Changing a minibinder against thioredoxin, one residue at a time

The target is thioredoxin from the Terrabacteria group.

Target sequence: MVPVTDAELAAALDTGHLVLLDLWAPWCAPCRQVAPVLVSLANRYAGRVKVVKVDVDQNPRTATQFDARSIPTLVLLHRGTTVRTIVGAQPEPVLAGAIDAALASAH

Starting binder sequence: MFERILEYTEELKRRFAEAMAGLRSPDGLEFKRAVNEKLRELEEAARRRDLERVEELVLALQRAVRSFDNKDVNKVADFVERFLRFVRA

This is the structural model for those sequences.
């Protein structure tokens, strides 16, 4: 997982790969609980999905841009366009299913 | 308008101080630090009449309250929403 700032976000999203964006903060226990799942997904989908994370305490513009009203919030993007928003910590099968659906649509 | 924004800010500081008084866990202490930093920034933004920054900080505080989801901190949620509605009006 690659940490990204407000300033780096546009470049991080400028890719042909599907991007899974993790909006988190240090005080957020569910955010820490989902982190190992995101590491697992980054490995499972290596070469097809790029997993990045943004600390919303330090990067409020990203949180506003994606209308993150609570964290964790996970955003799937293709070529900078939001494909899916997933609110809250979710188990790996749920997140993998969302990724698979997004990959199927990204032709 | 900024007189009211400063009044909202001072009341919000009081409400958060009371709501966070019992936080002792590592997550609670980090939450307290993050909120107090944002409240200082909010007061500064209000005094320099930076409405865009005021709105950004109130949104960040709303997100923090919703995400931390603590019984005592949740008591601040209605006031944060009222402040946000005022800023956006």
């Amino acid at each position: 997982m690659v940490p990204v700032t407000d300033a780096e976000l546009a470049a991080a999203l400028d890719t042909g790969h599907l991007v899974l964006l993790d909006l988190w903060a240090p005080w957020c226990a569910p955010c820490r609980q989902v982190a190992p799942v995101l590491v697992s997904l980054a490995n499972r989908y290596a070469g097809r999905v790029k997993v990045v994370k943004v600390d919303v305490d330090q990067n409020p513009r990203t949180a506003t841009q994606f209308d993150a009203r609570s964290i964790p919030t996970l955003v799937l993007l293709h070529r900078g366009t939001t494909v899916r928003t997933i609110v809250g910590a979710q188990p790996e099968p749920v997140l993998a299913g969302a990724i698979d659906a997004a990959l199927a649509s990204a032709h | 308008m900024f007189e009211r924004i400063l009044e909202y800010t001072e009341e919000l500081k009081r409400r958060f101080a009371e709501a966070m008084a019992g936080l002792r866990s590592p997550d609670g202490l980090e939450f307290k630090r993050a909120v107090n930093e944002k409240l200082r920034e909010l007061e500064e933004a209000a005094r320099r009449r930076d409405l865009e920054r005021v709105e950004e900080l109130v949104l960040a505080l709303q997100r923090a309250v919703r995400s931390f989801d603590n019984k005592d901190v949740n008591k601040v949620a209605d006031f944060v929403e009222r402040f946000l509605r005022f800023v956006r009006a």

All structures and binding changes here are computed, not measured, and reflect how a prediction model rates each variant's interface.

1. Q62R, made in the starting binder as the reference, is predicted to be harmless but brings no gain. Neither glutamine nor arginine at this helix 3 position keeps a steady contact with the target, so the added charge probably has little to act on. The reference stays as it is.

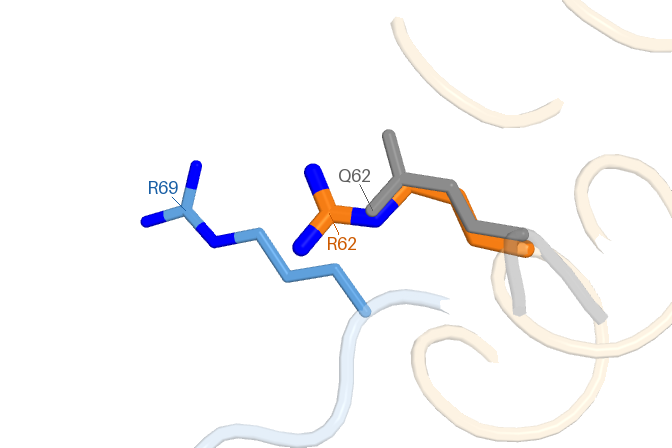
Q62R is shown with target R69, with the old side chain in gray, the new one in orange and the target residue in blue. Throughout, dashed lines are the polar contacts of just the one model drawn; only those that persist from model to model count as bonds in the text.

2. D27N leaves computed binding about level and is not kept. The aspartate, in binder helix 2, forms a salt bridge with target R32, whereas asparagine only brushes target P26, W27, A29 and R32. The salt bridge seems dispensable when a polar side chain of nearly the same shape takes over.

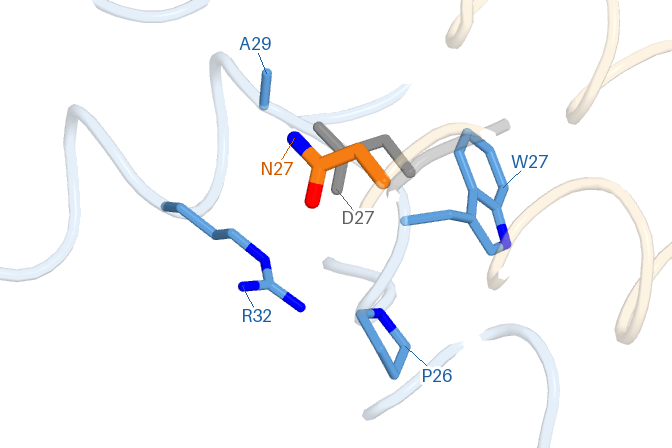
D27N is shown with target P26, W27, A29 and R32.

3. R66E scores far below the reference. The arginine in binder helix 3 lies close to target R69, another positive charge, so reversing it looks attractive on paper. Yet the glutamate only grazes R69 and forms no salt bridge. The contacts do not explain so large a loss.

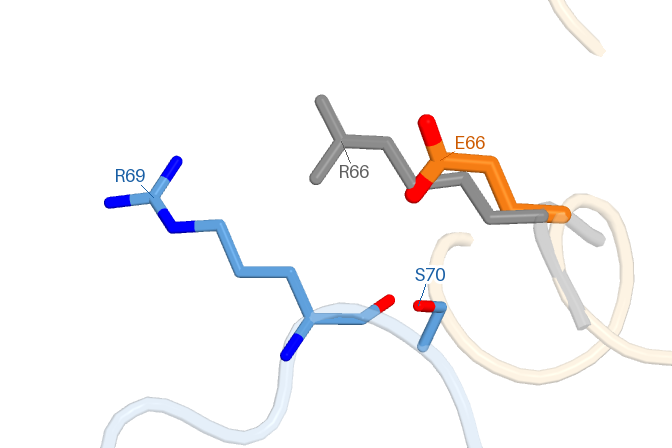
R66E appears beside target R69 and S70.

4. With K38L, computed binding goes down sharply. The lysine in binder helix 2 rests against target D57 and hydrogen-bonds to its backbone. Leucine makes no lasting contact, and binder E56 also loses its hold on target P60. Shorter and lacking an amino group, leucine probably gives up an anchor that helps seat the binder.

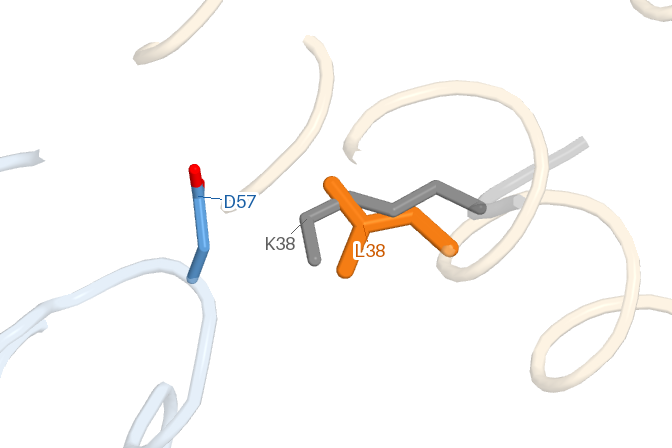
K38L is drawn with target D57.

5. A34L is predicted to destabilize the complex severely. The alanine in binder helix 2 lightly touches target W27 and D57, while the leucine variant cannot be placed on the target with confidence. A lack of room for the larger side chain is a plausible cause.

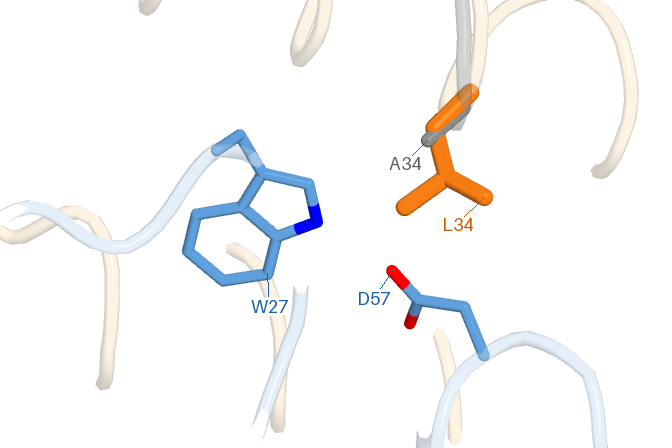
A34L is shown with target W27 and D57.

6. R66V scores about the same as the reference, which is retained. Valine removes the like-charge pairing with target R69 and only skims R69 and S70. The binder apparently needs no positive charge here, so the loss in step 3 likely comes from adding glutamate rather than from removing arginine.

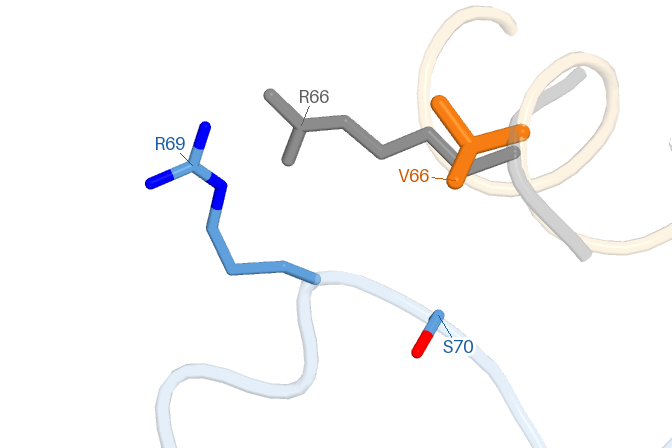
R66V is drawn with target R69 and S70.

7. The predicted effect of E30M is positive, and this variant becomes the reference. In binder helix 2, methionine lies against target P26 and W27, just as glutamate does. Both partners offer largely nonpolar rings, which probably suit a flexible hydrophobic chain better than a carboxylate that prefers water.

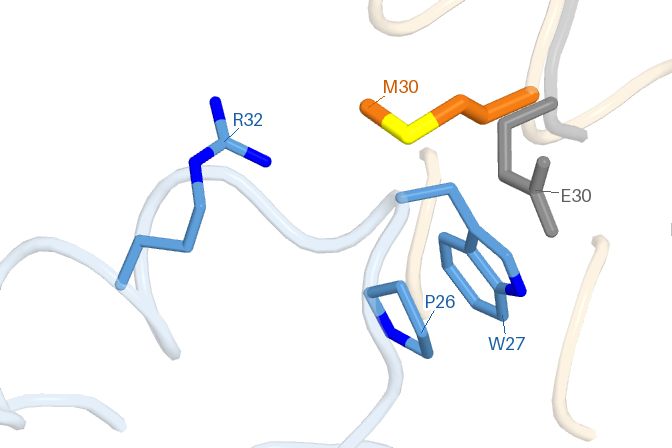
E30M appears with target P26, W27 and R32.

8. A34Y scores below the new reference. Where alanine scarcely reaches target W27 and D57, tyrosine presses on both and hydrogen-bonds to D57, while binder R63 gains contact with target V56. However, binder M30 leaves target P26, binder F31 leaves target W27, and binder K38 loses its hydrogen bond to the D57 backbone. The ring seems to win its contacts by displacing its neighbors.

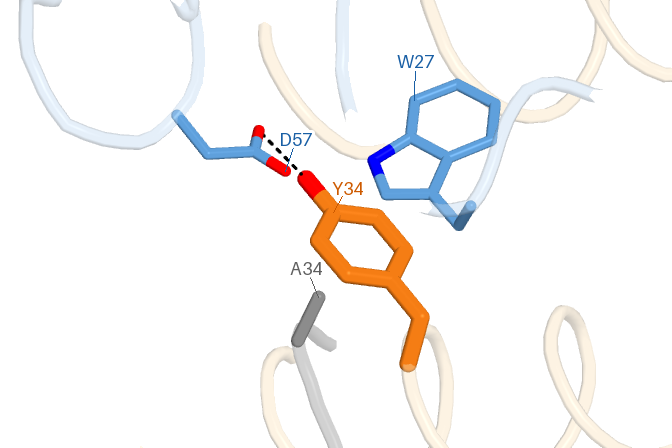
A34Y is shown beside target W27 and D57.

9. D27M is predicted to be harmful. The binder trades its salt bridge with target R32 for packing against target W27, A29 and R32, and binder R66 no longer leans on target R69. Since asparagine is tolerated, the cost may come from methionine's greater length or nonpolar character more than from the missing charge.

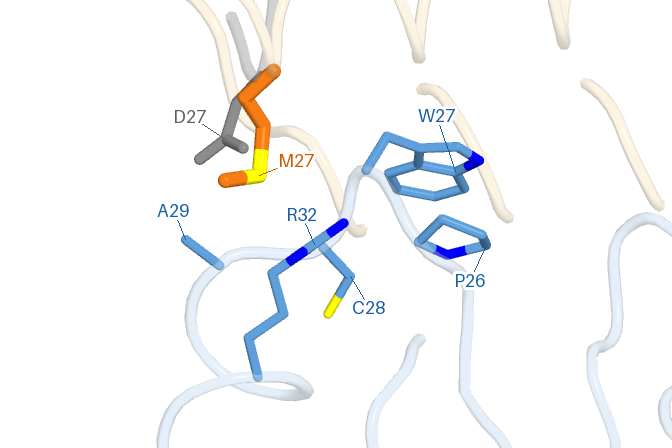
D27M is drawn with target P26, W27, C28, A29 and R32.

10. With R66Y, computed binding goes down. In the current reference, the binder's arginine lies against target R69 despite their like charges. Tyrosine hardly touches R69, and binder R63 loses contact with target S70. As the smaller valine is harmless, a bulky, rigid ring may simply fit this spot poorly.

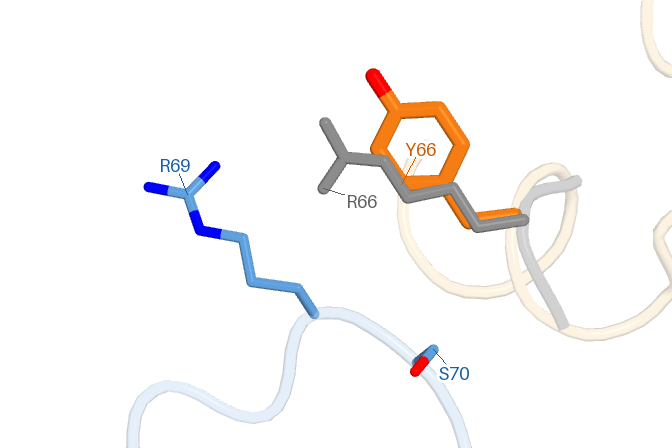
R66Y appears with target R69 and S70.

11. D27S has a strongly negative predicted effect. The aspartate that pairs with target R32 is gone, and no reliable binding arrangement emerges. Polarity alone is apparently not enough at this binder position: serine may be too short to reach the surface that aspartate and asparagine meet.

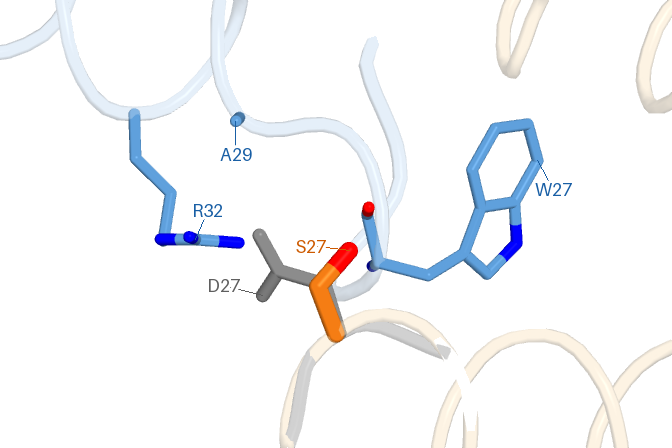
D27S, laid onto the earlier design's pose, is shown with target W27, A29 and R32.

12. R53F is predicted to destabilize the complex. The arginine in binder helix 3 makes only glancing contact with target P60, and phenylalanine makes none that persists. So small a difference in contacts does not account for the result.

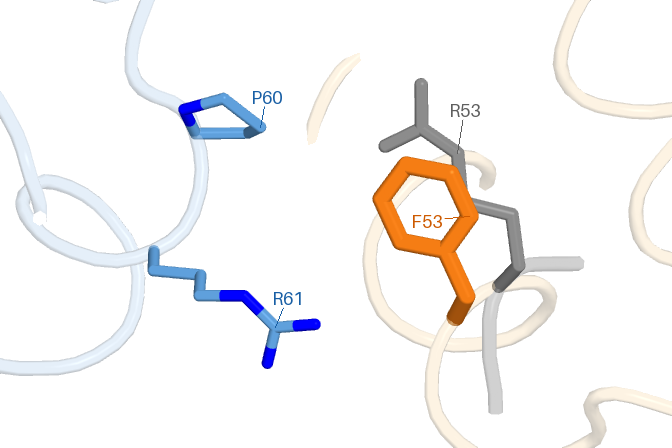
R53F is shown with target P60 and R61.

13. A34F scores far below the reference. Phenylalanine turns alanine's light touch on target W27 and D57 into full packing, but binder K38 loses both its hydrogen bond and its packing with D57. With leucine and tyrosine also harmful, crowding is the likely theme. Tyrosine's own hydrogen bond to D57 may be why it costs less.

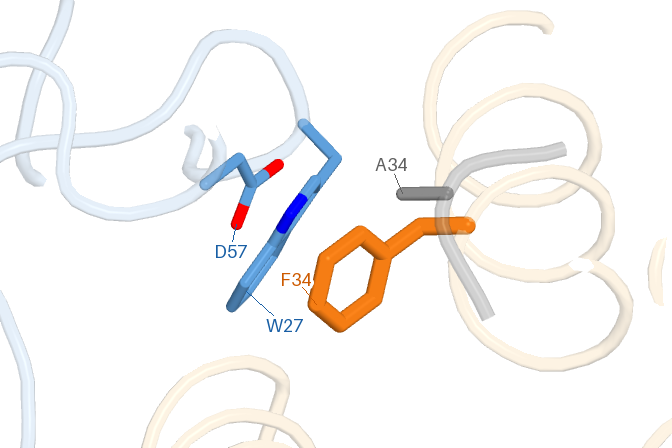
A34F is drawn beside target W27 and D57.

14. R63E sends computed binding steeply down. The arginine in binder helix 3 stretches across target A63, A68, R69 and S70 and hydrogen-bonds to the A68 backbone. With glutamate, the binder's placement becomes uncertain. A shorter, negative side chain that cannot donate that bond is probably a poor match for this loop.

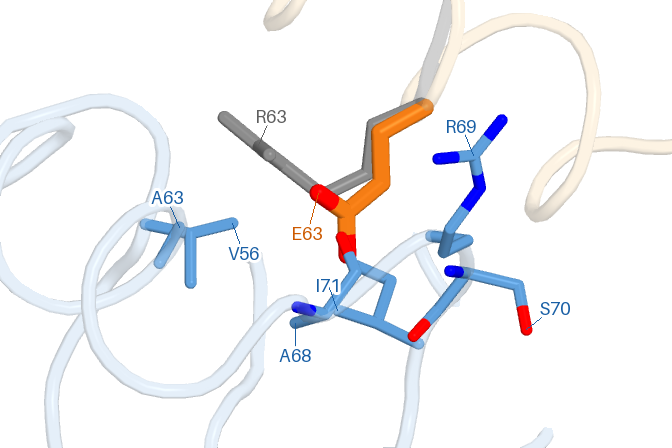
R63E, laid onto the earlier design's pose, appears with target V56, A63, A68, R69, S70 and I71.

15. S67Y is predicted to be neutral and is not carried forward. Serine in binder helix 3 touches target W27 and I71 and hydrogen-bonds to the I71 backbone. Tyrosine also reaches target V56, A68, R69 and S70, and bonds to the A68 backbone instead. Binder R63 gives up target A68 and R69 for hydrogen bonds to target T64 and the P60 backbone, while binder K38 gains a salt bridge with target D57. The gains and losses appear to cancel.

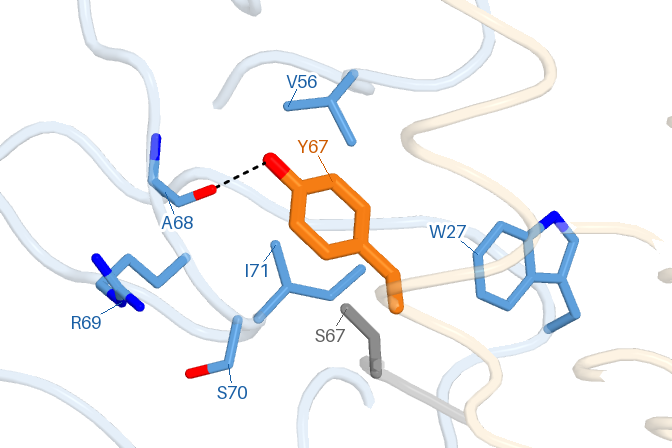
S67Y is shown with target W27, V56, A68, R69, S70 and I71.

16. F68I is predicted to be helpful, and it joins E30M in the reference. The phenylalanine, in a binder loop, rests on target W27, whereas isoleucine has no steady target contact. Elsewhere, binder D27 settles against target A29 and binder A34 against target W27, while binder M30 leaves target P26. Binder K38 exchanges its packing and backbone hydrogen bond with target D57 for a salt bridge. The benefit is probably indirect, with the smaller side chain letting helix 2 sit differently.

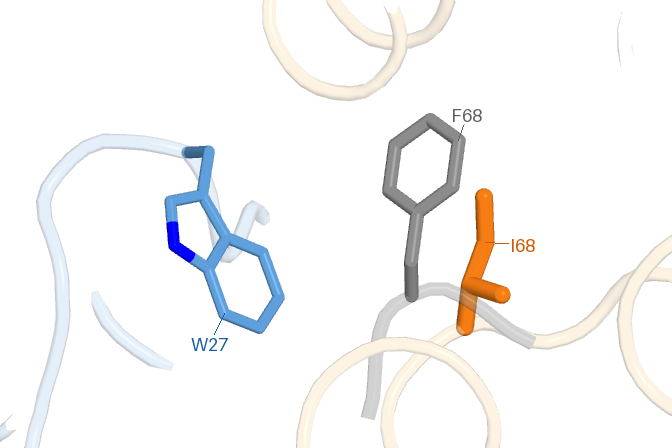
F68I is drawn with target W27.

17. R53E scores below this reference. Neither arginine nor glutamate at this binder position holds a contact with the target, and the only gain is binder K38 packing against target D57. The contacts leave the loss unexplained. Since phenylalanine is also harmful here, the arginine may contribute through longer-range electrostatics or the binder's own structure.

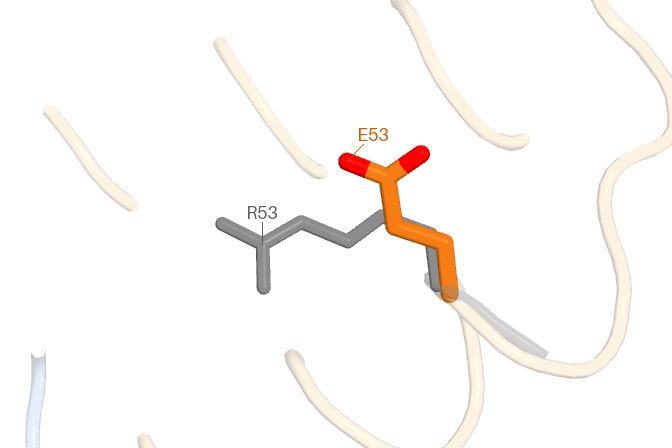
R53E is shown with no target residue close enough to be drawn.

The best design overall is E30M+F68I, which scores far above the starting binder and has a confidently predicted interface.

Final binder sequence: MFERILEYTEELKRRFAEAMAGLRSPDGLMFKRAVNEKLRELEEAARRRDLERVEELVLALQRAVRSIDNKDVNKVADFVERFLRFVRA

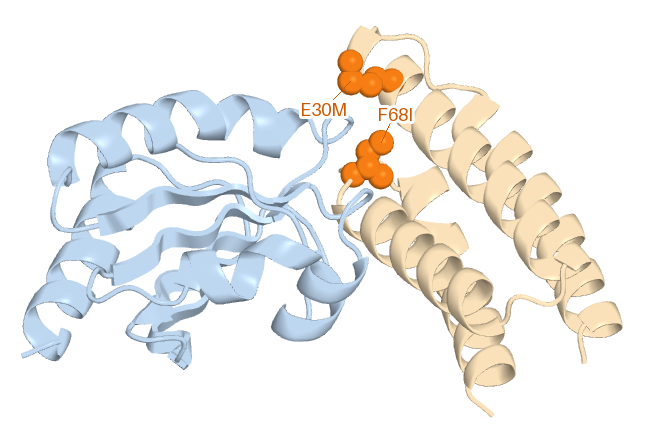
The whole final complex is shown with the target in pale blue, the binder in pale orange and the side chains changed by E30M+F68I as orange spheres.

The predictions favor a binder that surrounds target W27 with mostly nonpolar side chains, here M30, F31 and A34 from helix 2 and A64 and S67 from helix 3. Binder position 30 does better with methionine than with glutamate, and position 34 does best kept small. At binder position 68, isoleucine is preferred to phenylalanine even though it gives up direct contact.

Around that center, the predictions favor long, positive side chains at two binder positions: K38 facing target D57, and R63 along the target loop at A68 and R69. Binder position 27, near target R32, suits aspartate or the similarly shaped asparagine. Position 66 accepts arginine or valine, position 67 serine or tyrosine, and position 53 is best left as arginine despite having little contact.

The binder changes to avoid, by these predictions, are bulk at 34, leucine at 38, serine or methionine at 27, glutamate at 53, 63 or 66, and an aromatic ring at 53 or 66. Extra contacts from a larger side chain are a poor guide to computed binding on this target, because they often come at the expense of contacts that other binder residues already make.